Mutations in a nanobody against a cyanobacterial Hfq-related protein

Target, an Hfq-related domain-containing protein from Cyanophyceae: MAITDFDTSLPSIRQVQNLIKQAAALDFKLVTGDLIKGRILWQDPDCICVVDENSQQITIWKSAIAYFKSVNG

Starting nanobody: QVQLVESGGGLVQPGGSLRLSCAASRSISSLYYMGWYRQAPGKERESVASHFRGGAALYADSVKGRFTISRDNAKNTVYLQMNSLKPEDTAVYYCTTRRLGTPPFSWGQGTQVTVSS

The two are predicted to dock like this:
Amino acid sequence: MAITDFDTSLPSIRQVQNLIKQAAALDFKLVTGDLIKGRILWQDPDCICVVDENSQQITIWKSAIAYFKSVNG
Amino acid sequence: QVQLVESGGGLVQPGGSLRLSCAASRSISSLYYMGWYRQAPGKERESVASHFRGGAALYADSVKGRFTISRDNAKNTVYLQMNSLKPEDTAVYYCTTRRLGTPPFSWGQGTQVTVSS
């Protein structure tokens, strides 16, 4: 039986890996309409963990993200 | 594995200052993330300050303007400068770290800060 693989060949996974490496400031727009501002601490296949502007860690299910973008860009 | 040793805690009057230190057993210049957390009796541990490689520093609302996190790579030490201390800052303070490409976190033993008159 295949266990869910973390496929690093996907462009979206590579993009997040690069943003982590850069400690980039990001805006995450959730499907709920909420805006989360922060920097990615880690990711796994299903989640992105973000440290927000108040130093609080927020684990976001990737399926709840409508889009994200770099600050100033 | 990075070992972390916190120091600089103690008893201080309200309005006073303390500087916490977190000494790392290995070079901190390669560490992606350094953070300070605190836990008061009967409360959950909470994030106080975060410092990312590249210089970004983030703070809990309750400490903004009073606390400053910094790194000294030459001494392999992270500092938390705490000014204008209040009784609600009383807690055990822990430092933590994360490297890229390694297990997510190392934790120190903690240092007690007590703010009382």
């Amino acid at each position: 039986m295949a266990i869910t693989d973390f496929d690093t060949s996907l462009p979206s996974i590579r993009q997040v890996q690069n943003l982590i490496k850069q400690a980039a400031a990001l805006d995450f727009k959730l499907v709920t309409g909420d805006l989360i501002k922060g920097r990615i601490l880690w990711q796994d296949p299903d989640c992105i963990c973000v440290v927000d502007e108040n130093s609080q860690q927020i684990t976001i299910w990737k399926s709840a993200i409508a889009y994200f973008k770099s600050v100033n860009g | 594995q990075v070992q972390l040793v916190e120091s600089g805690g103690g008893l201080v009057q309200p309005g006073g200052s303390l500087r916490l230190s977190c000494a790392a057993s290995r070079s901190i210049s390669s560490l992606y993330y350094m953070g300070w957390y605190r836990q008061a009796p009967g409360k959950e541990r909470e994030s106080v300050a975060s410092h990312f490689r590249g210089g970004a520093a983030l703070y809990a609302d309750s400490v903004k303007g009073r606390f400053t996190i910094s790194r000294d790579n030459a001494k392999n030490t992270v500092y938390l400068q705490m000014n204008s201390l209040k009784p609600e800052d009383t807690a055990v303070y822990y430092c933590t770290t994360r490297r890229l490409g390694t297990p997510p976190f190392s934790w120190g033993q903690g240092t007690q800060v007590t703010v009382s008159s």

The site spans a target helix (Ile20 to Gln22), strands bearing Arg39, Leu41, Trp42 and Val51, and the turn and strand from Glu53 to Gln57. Numbering runs sequentially along each chain, not by an antibody scheme. All structures and binding effects are computed estimates, not measurements. Each design mutates the best nanobody so far, called the reference.

(1) Gly54Asn + Ala56Thr alters CDR2, where Gly54 has no steady contact and Ala56 rests against target Arg39. The pair improves predicted binding and becomes the reference. Asn54 hydrogen-bonds to the backbone of target Gln22, while Thr56 stays against Arg39. The added bond plausibly helps, though neither mutation is tested alone.

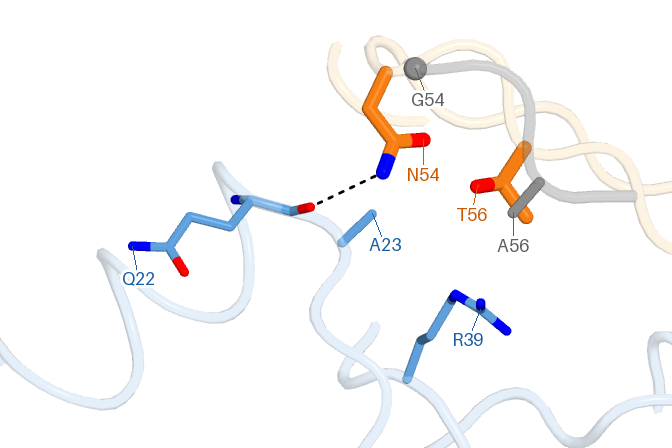
Gly54Asn + Ala56Thr near target Gln22, Ala23 and Arg39, with old side chains gray, new ones orange and target residues blue. Throughout, dashed lines are the polar contacts of just the one model drawn; some don't hold up in repeat predictions, and the text doesn't count them.

(2) Ser50Leu + Leu100Ile replaces a serine hydrogen-bonded to target Ser55 and a CDR3 leucine lying against target Ile20 and Lys21. Set against the reference, the variant's predicted binding is far inferior. Leu50 meets target Leu41 and Val51, Ile100 has no steady partner, and framework Ser47 loses its bond to target Gln56. The new hydrophobic packing apparently cannot repay these losses.

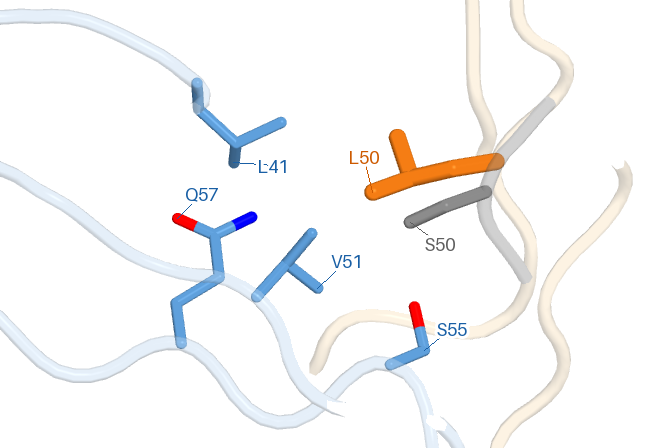
Ser50Leu with target Leu41, Val51, Ser55 and Gln57.

(3) Tyr32Ile + Leu58Phe changes CDR1 Tyr32, which only grazes target Lys21 in this reference, and CDR2 Leu58, which contacts target Ser55. With both in place, the binder is predicted to underperform the reference badly. No reliable pose emerges, so contacts cannot explain the loss.

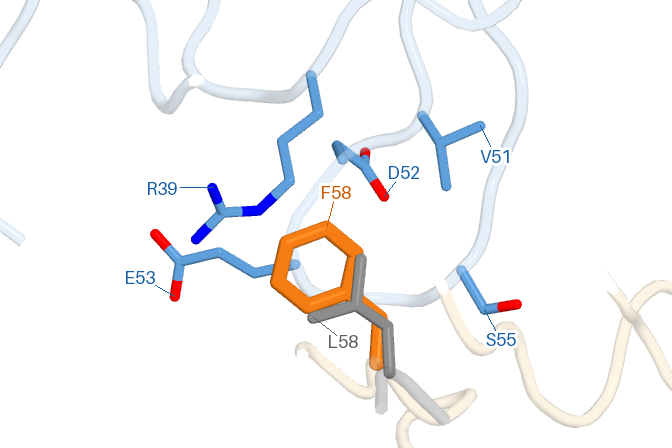
Leu58Phe with target Arg39 and Val51 to Glu53.

(4) Consider Leu58Tyr + Leu100Phe, at the leucines touching target Ser55 and target Ile20 and Lys21, respectively. Predicted affinity is lowered. Tyr58 hydrogen-bonds to target Arg39 and spreads over Val51, Asp52, Glu53 and Ser55, while Phe100 keeps the helix contacts. The richer interface leaves the decline unexplained.

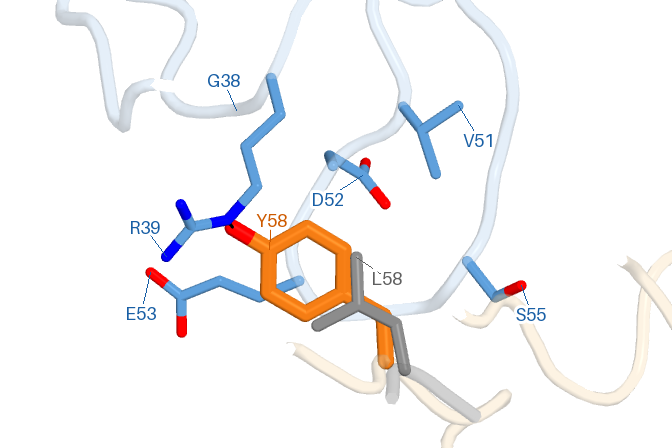
Leu58Tyr with target Arg39, Val51, Asp52, Glu53 and Ser55.

(5) Tyr32Trp + Arg98Tyr replaces the tyrosine skimming target Lys21 and a CDR3 arginine lying on target Leu41 and Trp42. The variant is expected to roughly equal the reference, which is retained. Trp32 packs against target Ile20 and Lys21, Tyr98 keeps the arginine's partners, and binder Leu100 loses Lys21. Gains and losses may cancel.

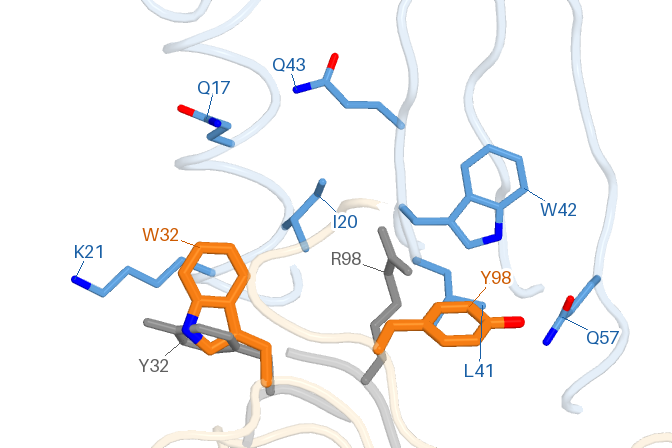
Tyr32Trp + Arg98Tyr with target Ile20, Lys21, Leu41 and Trp42.

(6) Phe52Asp + Asn54Leu removes a CDR2 ring contacting target Ala23, Arg39 and Val51, and the amide bonded to target Gln22. It greatly weakens predicted binding, leaving no dependable pose. Aspartate might suit arginine, but probably not the nonpolar residues beside it, and leucine's side chain cannot hydrogen-bond.

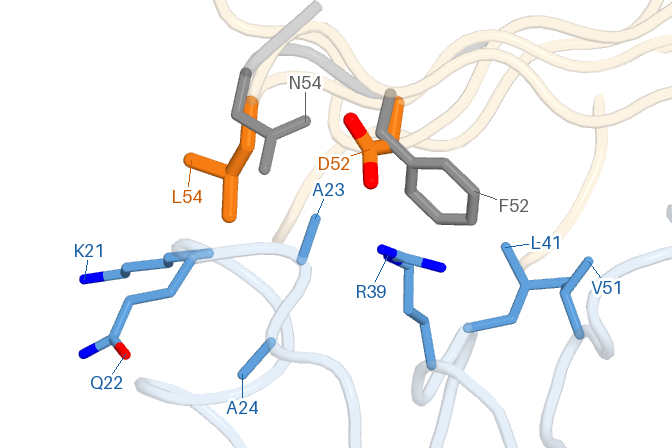
Phe52Asp + Asn54Leu, overlaid on the reference pose, near target Gln22, Ala23, Arg39 and Val51.

(7) Tyr32Lys + Phe105Tyr alters the residue brushing target Lys21 and a CDR3 ring against target Leu41 and Trp42. Modelled binding is far inferior to the reference, and the placement is uncertain. Lys32 may repel target Lys21, or the added hydroxyl may sit poorly on a hydrophobic patch.

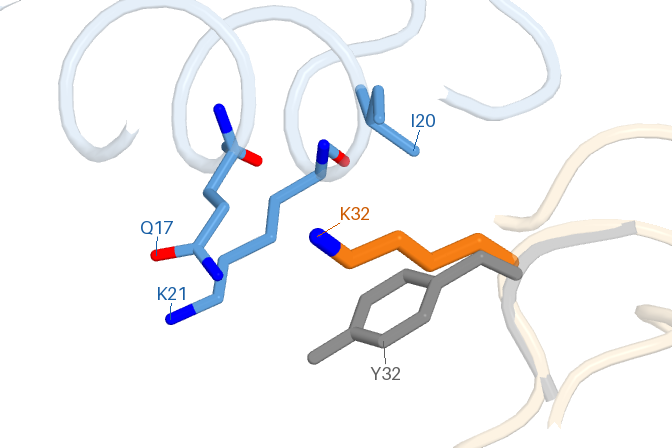
Tyr32Lys, overlaid on the reference pose, near target Gln17, Ile20 and Lys21.

(8) Ser50Thr + Thr56Val changes the partners of target Ser55 and Arg39, respectively. The binder is predicted to fall well below the reference, with no trustworthy pose. Although both changes are conservative, an extra methyl could crowd position 50, and valine lacks threonine's hydroxyl.

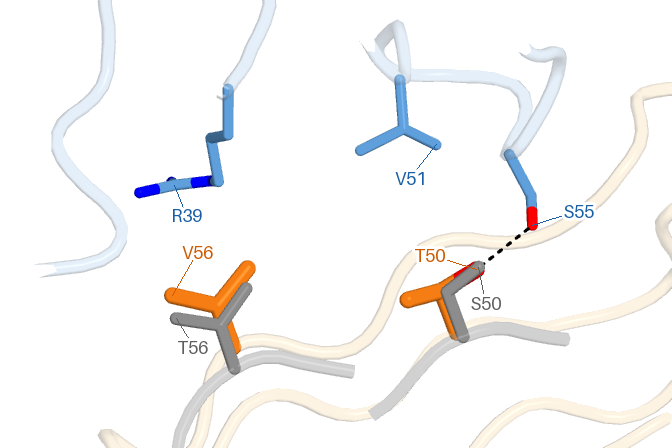
Ser50Thr + Thr56Val with target Arg39, Val51 and Ser55.

(9) Consider Asn54Met + Leu58His, where the old residues bond to target Gln22 and touch target Ser55. Computed affinity is sharply lowered, and no convincing complex forms. Losing the amide may contribute, as may another ring at position 58.

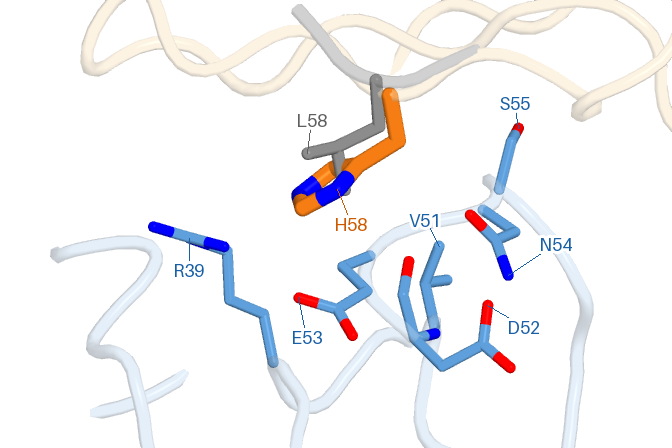
Leu58His, overlaid on the reference pose, near target Arg39 and Val51 to Ser55.

(10) Phe52Ala + Phe105Gln replaces the rings covering target Ala23, Arg39 and Val51, and target Leu41 and Trp42. The variant is expected to fall far short of the reference. Its pose is unresolved, but a small and a polar side chain probably supply too little hydrophobic contact.

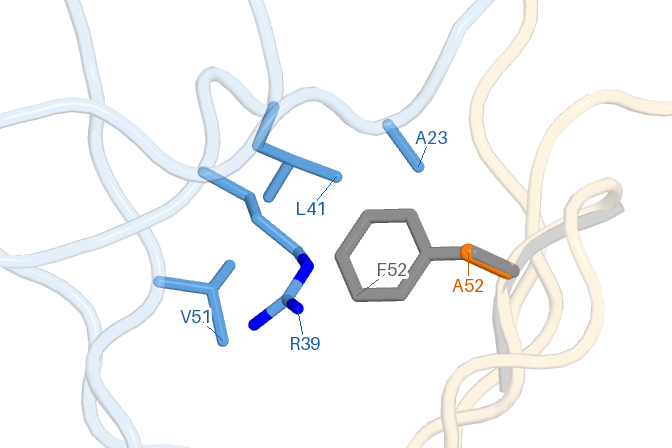
Phe52Ala, overlaid on the reference pose, near target Ala23, Arg39, Leu41 and Val51.

(11) Tyr32Asn + Arg98Leu revisits the tyrosine grazing target Lys21 and the arginine on target Leu41 and Trp42. The pair improves predicted binding and becomes the reference. Asn32 hydrogen-bonds to the backbone of target Ile20, and Leu98 keeps both partners. Binder Pro103 gains target Trp42, while Leu100 loses Lys21. A short amide plausibly suits the helix backbone, and leucine covers the hydrophobic patch without burying a charge, though their contributions are not separated.

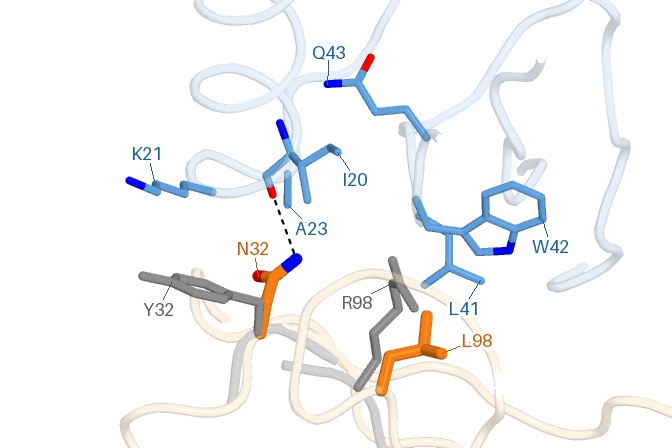
Tyr32Asn + Arg98Leu with target Ile20, Lys21, Leu41 and Trp42.

(12) Asn54Val + Leu100Ile changes the asparagine bonded to target Gln22 and a leucine now only brushing target Ile3. Predicted binding is inferior to the reference. Val54 scarcely reaches target Gln22 and Ala23, and Ile100 has no steady contact. Binder Arg53 gains a bond to the target Lys21 backbone and Phe105 regains Trp42, apparently too little to offset the lost amide.

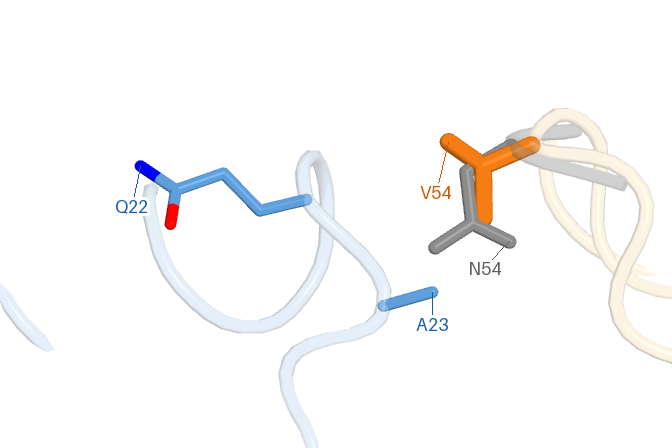
Asn54Val with target Gln22 and Ala23.

(13) Leu98Tyr + Pro104Phe replaces the leucine on target Leu41 and Trp42 and a proline without steady contact. The binder is predicted to underperform the reference. Tyr98 retains only Trp42, Phe104 finds no steady partner, and binder Pro103 shifts from target Trp42 to Ile3. Removing a rigid proline may reshape CDR3 and loosen its hold on the patch.

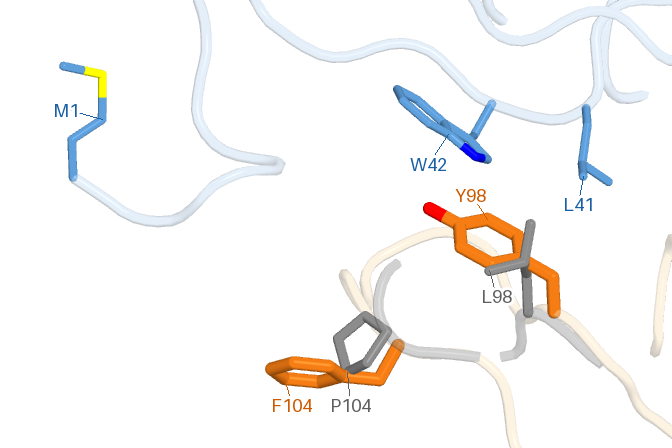
Leu98Tyr + Pro104Phe with target Met1, Leu41 and Trp42.

(14) Consider Tyr33Val + Gly101Phe, where CDR1 Tyr33 rests on target Leu41 and CDR3 Gly101 lightly touches Leu41 and Trp42. Predicted affinity is greatly lowered, with no settled pose. Valine may be too short to reach Leu41, or the loop may need glycine's flexibility.

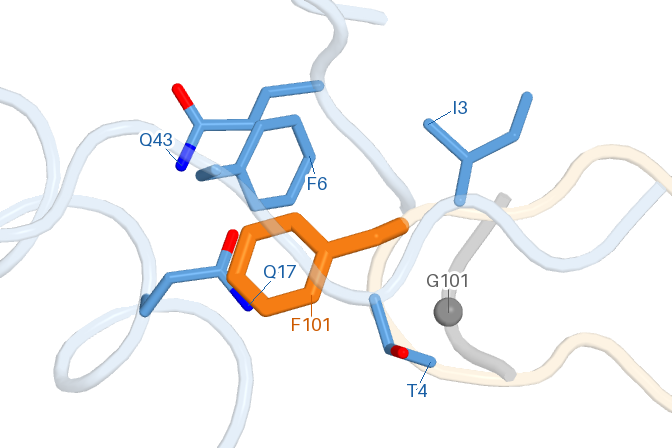
Gly101Phe, overlaid on the reference pose, near target Ile3, Phe6, Gln17 and Gln43.

(15) Asn32Ile + Tyr33Arg replaces the residues bonded to target Ile20 and resting on target Leu41. The variant is expected to fall far short of the reference and has no reliable pose. Isoleucine cannot make the amide's bond, and arginine would bring charge to a nonpolar surface.

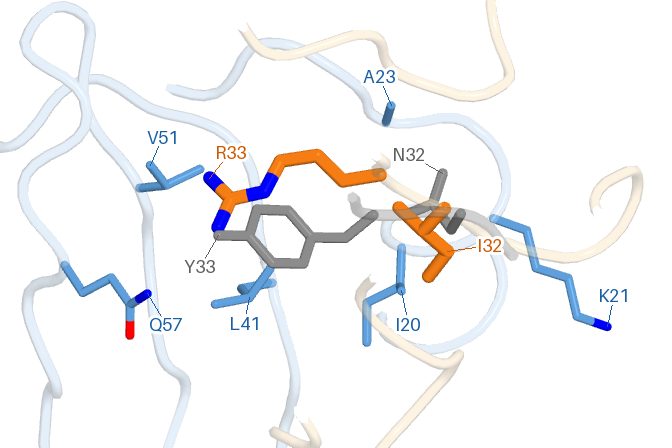
Asn32Ile + Tyr33Arg with target Ile20, Lys21, Leu41 and Val51.

(16) Ser50Gln + Thr56Gln lengthens the residues facing target Ser55 and Arg39. It markedly weakens predicted binding. Each glutamine hydrogen-bonds to its partner, and CDR3 gains bonds to target Gln17 and Gln43. However, the backbone bonds of binder Ser47, residue 50 and Ala60 to target Gln56, Ser55 and Asn54 disappear, suggesting that the longer side chains displace this segment.

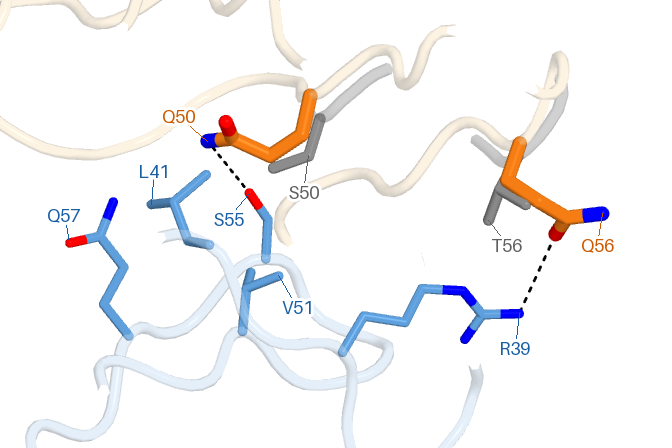
Ser50Gln + Thr56Gln with target Arg39, Val51, Ser55 and Gln57.

(17) Ser50Gly + Tyr59Trp changes the serine bonded to target Ser55 and a CDR2 tyrosine skimming target Glu53 to Ser55. Modelled binding is far inferior to the reference. Both new residues make only glancing contact. CDR3 again bonds to target Gln17 and Gln43, but binder Ser47 loses target Gln56 and Phe105 trades Leu41 for Trp42. Serine's hydrogen bonds probably hold this region in register.

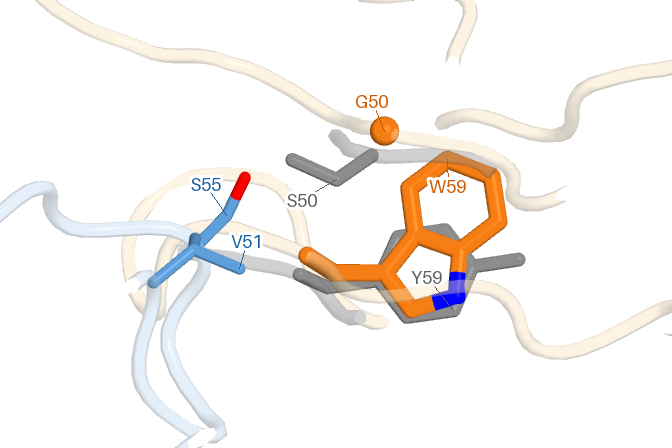
Ser50Gly + Tyr59Trp with target Val51 and Ser55.

Design 11 is the best overall, carrying Tyr32Asn + Gly54Asn + Ala56Thr + Arg98Leu. It is predicted to bind far better than the starting nanobody, with a moderately confident interface.

Final nanobody: QVQLVESGGGLVQPGGSLRLSCAASRSISSLNYMGWYRQAPGKERESVASHFRNGTALYADSVKGRFTISRDNAKNTVYLQMNSLKPEDTAVYYCTTLRLGTPPFSWGQGTQVTVSS

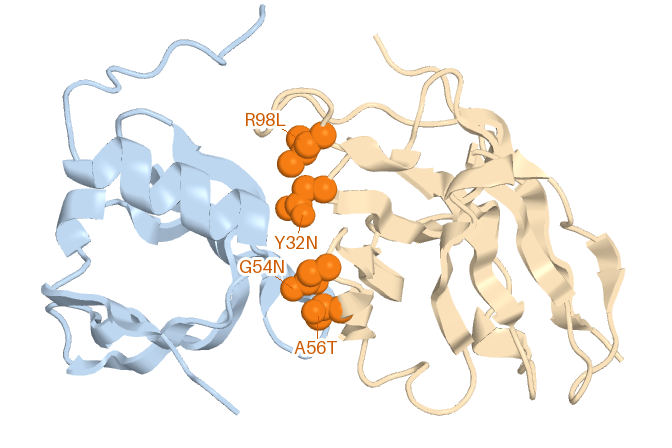
The final complex, with target pale blue, binder pale orange and side chains differing from the start as orange spheres.

The predictions favor hydrophobic cover for target Leu41 and Trp42, supplied by binder Tyr33, Leu98, Pro103 and Phe105, and an aromatic Phe52 against target Ala23, Arg39 and Val51, with Thr56 alongside. At the helix, they favor short amides, binder Asn32 and Asn54, bonded to the backbone of target Ile20 and Gln22. Target Asn54 to Gln57 is held by hydrogen bonds from binder Tyr37, Ser47, Ser50, Ala60 and Lys64, and every design that replaces Ser50 is predicted to bind far worse.

The predictions disfavor rings at binder position 58, nonpolar replacements for Asn54, isoleucine or lysine at 32, and loss of the rings at 33, 52 or 105. Because mutations come in pairs, these preferences are inferences. Extra contacts alone do not ensure better predicted binding, especially when existing backbone hydrogen bonds are lost.